Mutational analysis of a minibinder against a Saliceae 3'-5' exonuclease domain-containing protein

The surface covered by the binder consists of two helical stretches of the target and their adjoining loops, with nonpolar side chains lying among polar and acidic ones. The target is a 3'-5' exonuclease domain-containing protein from Saliceae, possibly a single domain of it, and the binder is a helical protein of 66 residues. All structures and binding outcomes here are computer predictions, not measurements.

Target sequence: MDNFNLRSAYRGSNNLERYDCFDVQCDDMYCYTITTDNETCLMQWIVRLFSLTFPNSGKRLKVSMDMIWDQSVDDHSFFIPVALQFCYEHFCIIYHVSPPQNFPIFSLESFLNHDYVDFFGFQMLYKVRYLRQQYNLVVKNWFDISCQVCLSTPAFLRNHDVSVPLQTLVSVIFSKKYLKPDDILQSNWRLRELSLDKIMFATLDCFFVYKIANLITFPLPL

Starting binder sequence: DPKRELLRILFDMARRELKGKPVREALEALMKRAREEGFSDETGMEVVATVLYMNFDPGEAAEVLQ

Binder helix 1 runs past target Glu39, Thr40, Met43, Phe106 and Ser110. Helix 3 crosses the target stretch from Met43 to Phe50 and reaches His114, while helix 4 meets target Phe54, Pro55 and Tyr116. Every mutation is in the binder, and each mutant is built on and compared with the baseline, the best design up to that point.

(1) The Asp57Ala, Pro58Lys mutant is predicted to bind much less tightly than the baseline. Loop residue Asp57 only grazes target Tyr116, but Pro58, at the start of helix 4, nestles among target Phe50, Phe54, His114 and Tyr116. The mutant cannot be placed reliably on the target. A long, charged lysine plausibly suits this aromatic cluster poorly, although the two mutations are not separated.

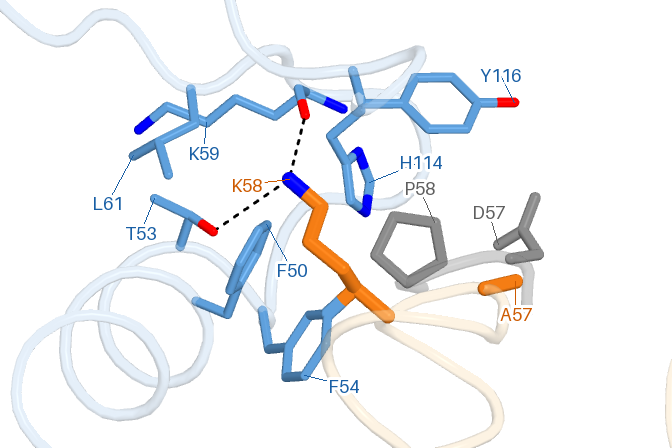
Pro58Lys and Asp57Ala near target Phe50, Phe54, His114 and Tyr116, with old side chains in gray, new ones in orange and target residues in blue. These views use one predicted model apiece and draw its polar contacts as dashes; the text follows the consensus of the predictions, so the two can differ.

(2) With Pro58Lys and Ala62Lys, predicted recognition of the target is far poorer, and no dependable binding geometry emerges. In the baseline, Ala62 of helix 4 rests against target Phe54 and Pro55. Both mutations put charge where compact nonpolar residues meet target rings, and either could be responsible.

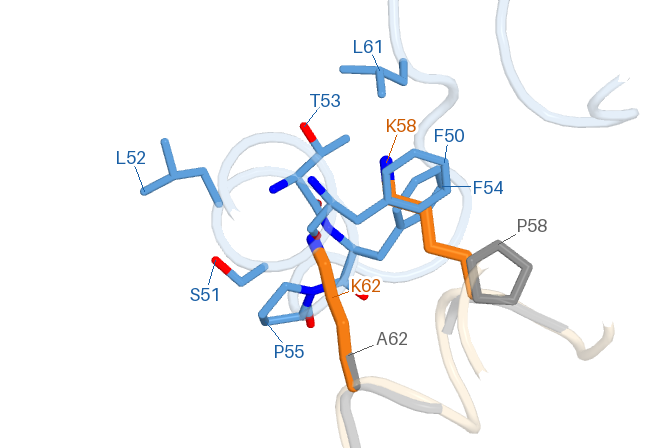
Pro58Lys and Ala62Lys, laid onto the earlier design's pose, beside target Phe50, Phe54 and Pro55.

(3) For the Glu46Tyr, Tyr53Asn mutant, the computed strength of binding shrinks sharply. Both positions lie in helix 3. Glu46 hydrogen-bonds to target Gln44, while Tyr53 covers target Val47 and Phe50 and hydrogen-bonds through its backbone to His114. The new contacts are uncertain, but asparagine offers little of tyrosine's nonpolar surface, and a ring at 46 may add to the damage.

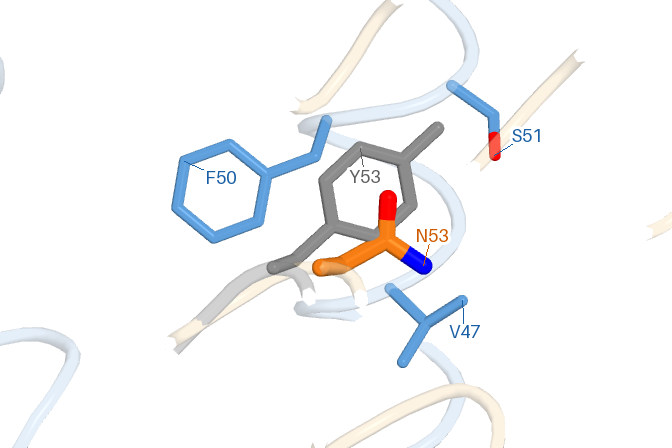
Tyr53Asn with target Val47, Phe50 and Ser51.

(4) The expected consequence of Lys3Leu with Met54Gln is greatly weakened binding, with no well-defined complex. Lys3 of helix 1 leans on target Thr40, and Met54 of helix 3 fits among target Phe50, Ser110 and His114. Glutamine is similar to methionine in length, but its amide may be costly to bury. A contribution from Leu3 cannot be excluded.

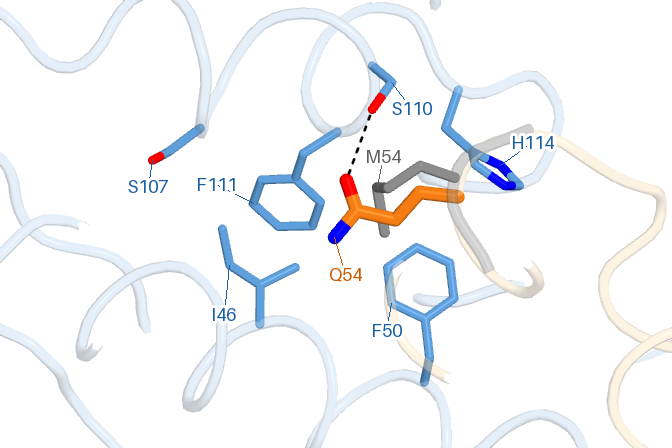
Met54Gln among target Ile46, Phe50, Ser110, Phe111 and His114.

(5) Taken alone, Phe11Ile is predicted to leave the binder about as tightly bound as the baseline. Phe11 of helix 1 touches target Phe106 and Ser110, whereas isoleucine keeps only Phe106. Elsewhere, binder Arg15 forms a salt bridge with target Glu109, and binder Glu46 and Met54 reach target Met43 and Ile46, respectively. An aromatic ring thus appears dispensable at 11, but the mutation offers no advantage and is not kept.

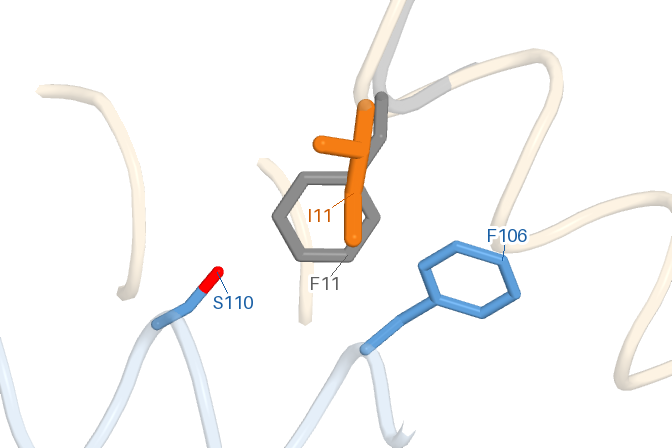
Phe11Ile beside target Phe106 and Ser110.

(6) In the Arg8Phe mutant, modelled recognition is much poorer. Arg8 of helix 1 lies against target Phe106, where a flexible chain with a positive tip can complement the aromatic face. Phenylalanine leaves the binder without a credible placement. Its rigidity or its lack of charge may be the cause, so a nearby target ring is no guarantee that a second ring will fit.

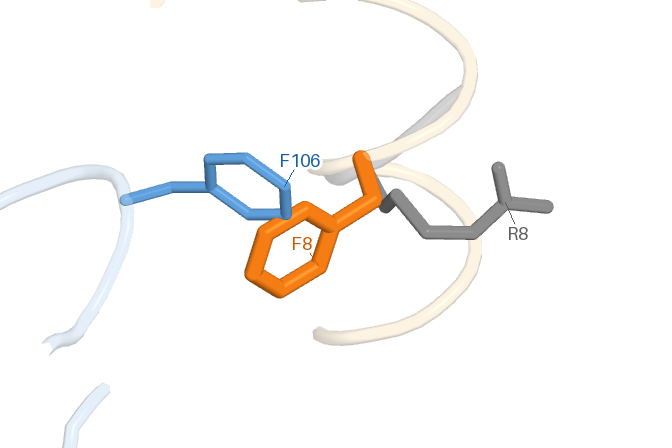
Arg8Phe, laid onto the earlier design's pose, next to target Phe106.

(7) For the Phe11Ala, Glu46Asp, Pro58Ile mutant, predicted binding strength falls steeply, and the binder's position is unresolved. Alanine removes most of the side chain facing target Phe106, aspartate shortens the reach toward target Gln44, and isoleucine introduces branching beside target Phe50 and Phe54. With three helices altered at once, the loss cannot be assigned to one mutation.

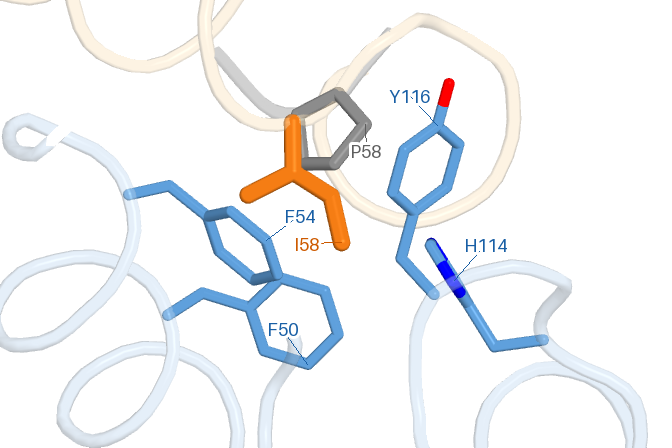
Pro58Ile, laid onto the earlier design's pose, among target Phe50, Phe54, His114 and Tyr116.

(8) The computed consequence of Arg8Lys is preserved binding. Lysine keeps the contact with target Phe106, and binder Arg15 again pairs with target Glu109. Together with mutant 6, this suggests that position 8 suits a long, flexible, positive side chain, without needing arginine specifically. The starting design remains the baseline.

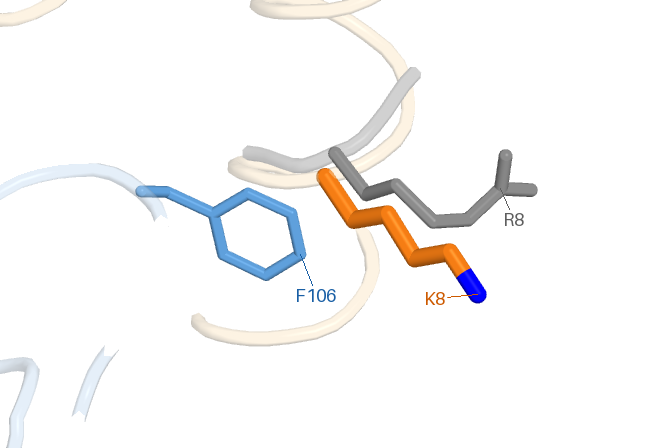
Arg8Lys next to target Phe106.

(9) The Lys3Tyr, Arg4His, Met54Asp mutant is expected to bind far less tightly than the baseline. No trustworthy complex is obtained, so the explanation rests on the old contacts. Tyrosine changes the residue at target Thr40, histidine is unlikely to sustain the salt bridge from Arg4 of helix 1 to target Glu39, and aspartate brings a charge up to target Phe50. Any of these could contribute.

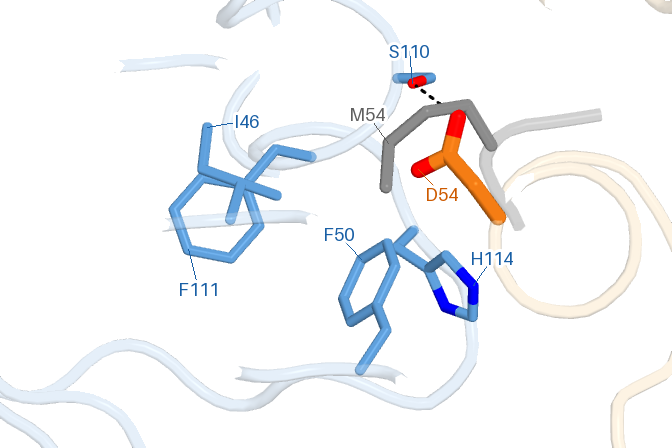
Met54Asp among target Ile46, Phe50, Ser110, Phe111 and His114.

(10) With Lys3Glu, Arg4Tyr and Ala49Leu, predicted recognition is poorer and the docking is uncertain. Ala49 of helix 3 has only a marginal contact with target Val47. The other two mutations remove positive charge near target Glu39, eliminating the salt bridge and adding an acid beside target Thr40. An electrostatic mismatch is plausible, though the leucine's effect is unknown.

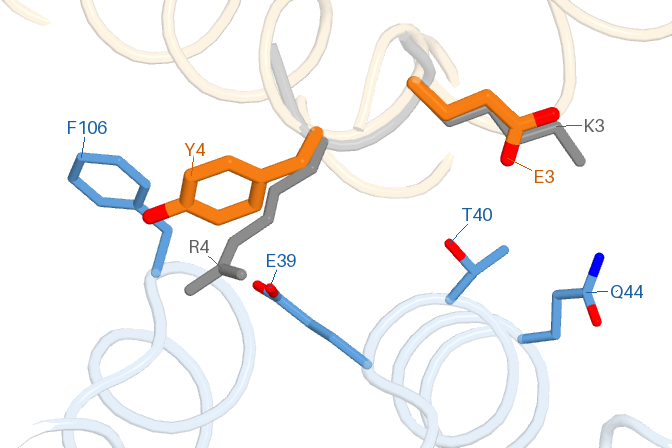
Arg4Tyr and Lys3Glu, laid onto the earlier design's pose, near target Glu39, Thr40, Gln44 and Phe106.

(11) For the Lys3Phe, Glu46Thr, Tyr53Ile mutant, modelled binding strength drops greatly, and no convincing arrangement of the chains is found. Phenylalanine replaces the lysine at target Thr40, threonine probably falls short of target Gln44, and isoleucine lacks the flat ring that covers target Val47 and Phe50. As in mutant 3, the loss of Tyr53 is suspect but not isolated.

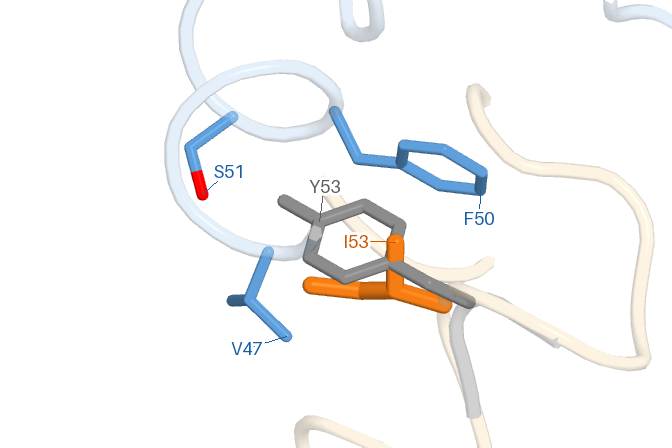
Tyr53Ile with target Val47, Phe50 and Ser51.

(12) The predicted consequence of Met54Ile is severely weakened binding, with the binder no longer reliably located. Isoleucine is nonpolar, so hydrophobicity alone does not satisfy the space among target Phe50, Ser110 and His114. The site seems to need a side chain that is also unbranched and flexible, a reading consistent with the glutamine and aspartate mutants.

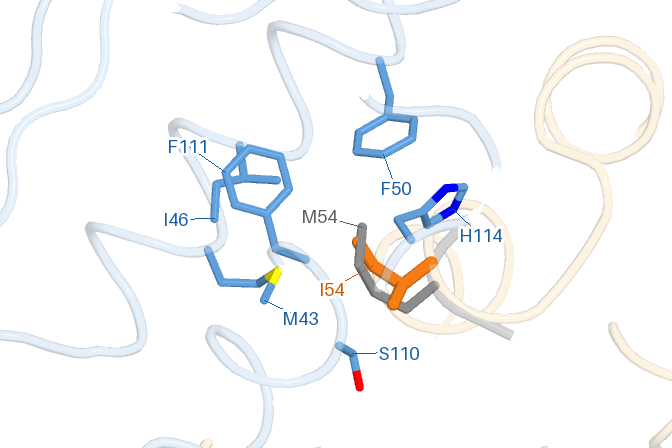
Met54Ile surrounded by target Met43, Ile46, Phe50, Ser110, Phe111 and His114.

(13) Taken alone, Pro58Phe is predicted to make the binder hold the target much less tightly. Although target Phe50, Phe54, His114 and Tyr116 offer aromatic partners, the mutant finds no clear fit. Proline's compact ring may fill the available space while also favoring the start of helix 4, which would account for the lysine and isoleucine results too.

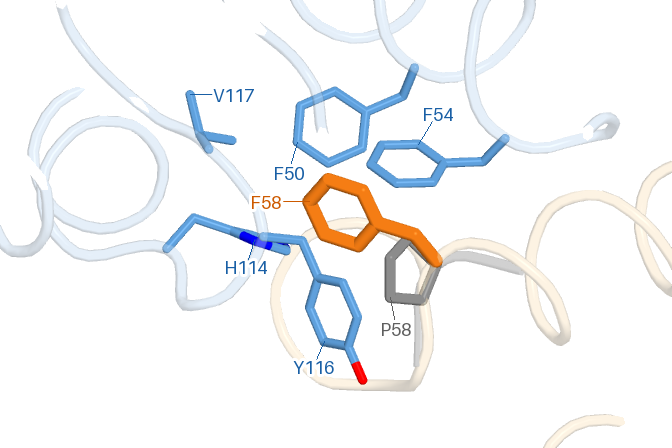
Pro58Phe, laid onto the earlier design's pose, among target Phe50, Phe54, His114 and Tyr116.

(14) In the Phe11Arg, Ala49Arg mutant, computed recognition is far better. Arg11 gives up target Ser110 but retains Phe106 and adds a salt bridge to Glu109, while Arg49 lies against target Val47, which alanine only skims. Binder Arg4 gains target Phe106, Arg15 pairs with target Glu109, and Tyr53 reaches target Ser51, although Leu7 leaves target Met43. The Arg15 bridge also occurs in mutants 5 and 8, so it is unlikely to explain the gain alone. Arginine appears well suited to a ring beside an acid, but the credit belongs to the pair of mutations, and both enter the baseline.

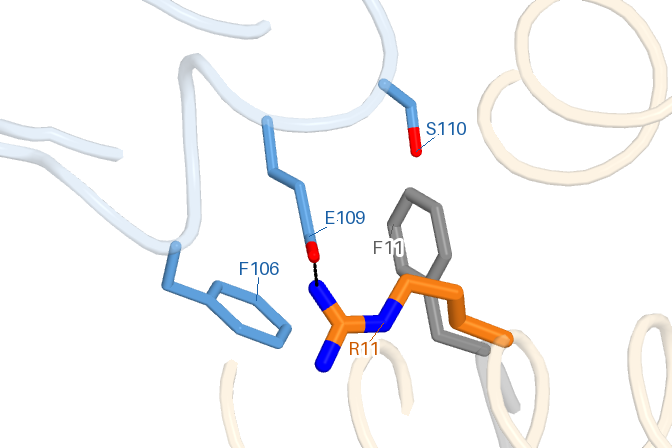
Phe11Arg with target Phe106, Glu109 and Ser110.

(15) For the Lys21Tyr, Thr50Phe, Gly59Asp mutant, the predicted strength of binding grows. Loop position 21 makes no lasting target contact with either residue. In helix 3, Thr50 touches target Met43 and Val47, and phenylalanine extends this to target Ile46 and Ser107. In helix 4, Gly59 merely brushes target Phe54, whereas aspartate meets target Pro55 and hydrogen-bonds to the backbone of Asn56. Binder Asp1 and Lys3 engage target Thr40, binder Val47 meets target Met43, and Asp57 loses a hydrogen bond to target Tyr116. Fuller nonpolar coverage and the loop hydrogen bond may both help, and all three mutations are carried forward.

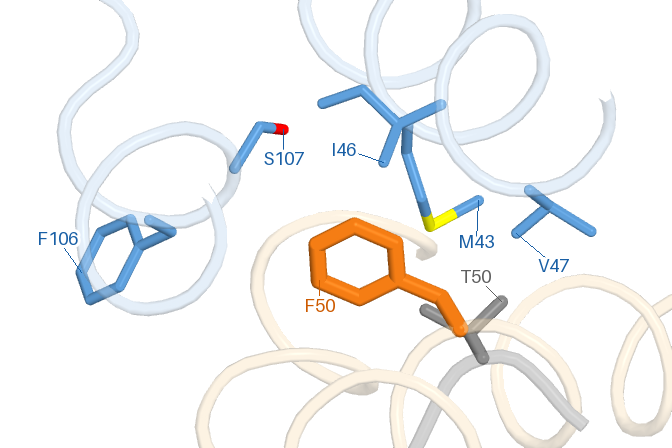
Thr50Phe against target Met43, Ile46, Val47, Phe106 and Ser107.

(16) The modelled consequence of Glu46Asp is strengthened binding. The shorter acid gives up the hydrogen bond to target Gln44 and sits against target Met43. Binder Arg4 gains a hydrogen bond to the backbone of target Pro104, Leu7 reaches target Ser107, and binder Phe50 reaches target Ser110. Binder Lys3 and Met54 lose target Thr40 and Phe111, respectively. The binder may be settling into a better fit, though the contacts do not establish why. This mutant becomes the baseline, showing that a mutation from an unfavorable combination (mutant 7) can help in another setting.

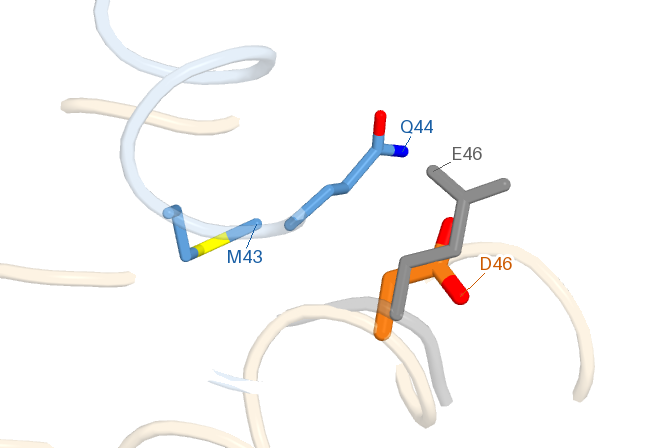
Glu46Asp near target Met43 and Gln44.

(17) The Leu7Gln, Arg49Met, Pro58Arg mutant is predicted to bind much less tightly than the baseline. Gln7 keeps target Phe106 but loses Ser107, and Met49 retains target Val47. Arg58 keeps target Phe50 and Tyr116, trades Phe54 for Pro55, and hydrogen-bonds to His114 and the Pro55 backbone. Meanwhile, binder Arg4 and Asp59 lose their bonds to the backbones of target Pro104 and Asn56, and binder Phe50 leaves target Ser110. The new hydrogen bonds evidently do not compensate. Replacing proline is again a likely factor, though not isolated here.

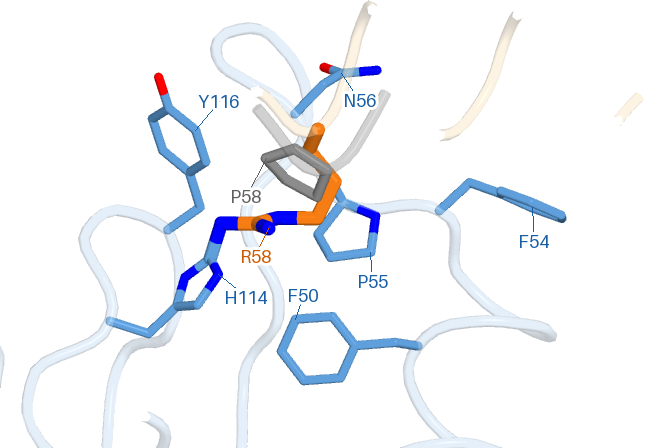
Pro58Arg among target Phe50, Phe54, Pro55, Asn56, His114 and Tyr116.

(18) With Arg11Phe, Asp57Asn and Ala62Leu, predicted recognition is far poorer. Phe11 keeps target Phe106 and regains Ser110 but forfeits the salt bridge to Glu109. Asn57 hydrogen-bonds to target Tyr116, and Leu62 touches target Phe54 and Pro55 as alanine does. Binder Met54 recovers target Phe111, but Arg4 loses target Pro104 and Phe106, and Leu7 loses target Ser107. This loosening of helix 1 agrees with mutant 14 in favoring Arg11, although the other two mutations may share responsibility.

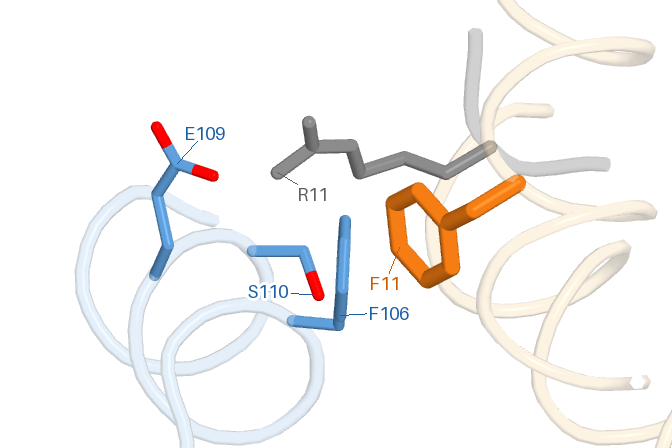
Arg11Phe with target Phe106, Glu109 and Ser110.

The best design overall is mutant 16, which carries Phe11Arg, Lys21Tyr, Glu46Asp, Ala49Arg, Thr50Phe and Gly59Asp. Its modelled interface is well defined, and it is predicted to bind far better than the starting design.

Final binder sequence: DPKRELLRILRDMARRELKGYPVREALEALMKRAREEGFSDETGMDVVRFVLYMNFDPDEAAEVLQ

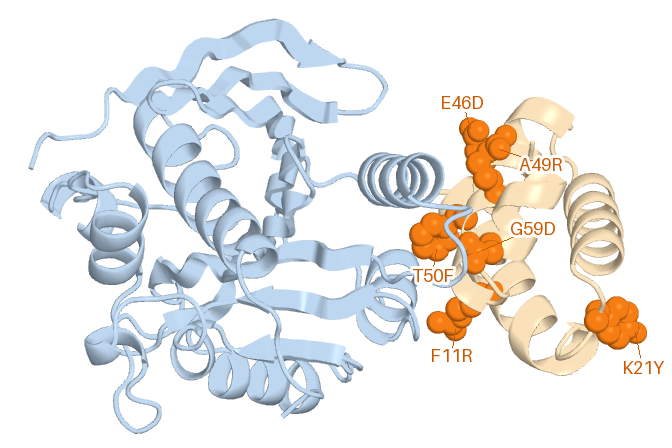
The whole final complex, with the target in pale blue, the binder in pale orange and side chains that differ from the start as orange spheres.

Along helix 1, the predictions favor long, positive side chains around target Phe106 and the acids Glu39 and Glu109: arginine at binder positions 4, 11 and 15, and arginine or lysine at 8, alongside Leu7. In helix 3, they favor binder Phe50 over target Met43, Ile46 and Val47, flanked by Asp46 and Arg49, with Tyr53 and the flexible Met54 against target Phe50 and His114. In helix 4, they favor compact Pro58 in the target's aromatic cluster, Asp59 at the backbone of target Asn56 and Gly58, and Ala62 against target Phe54 and Pro55.

Single mutations give the clearest evidence on what to avoid: phenylalanine at binder positions 8 or 58, and branched isoleucine at 54. Combined mutations argue more tentatively against polar residues at 54, other replacements for Pro58, enlarging Ala62, and removing Arg4, Arg11 or Tyr53.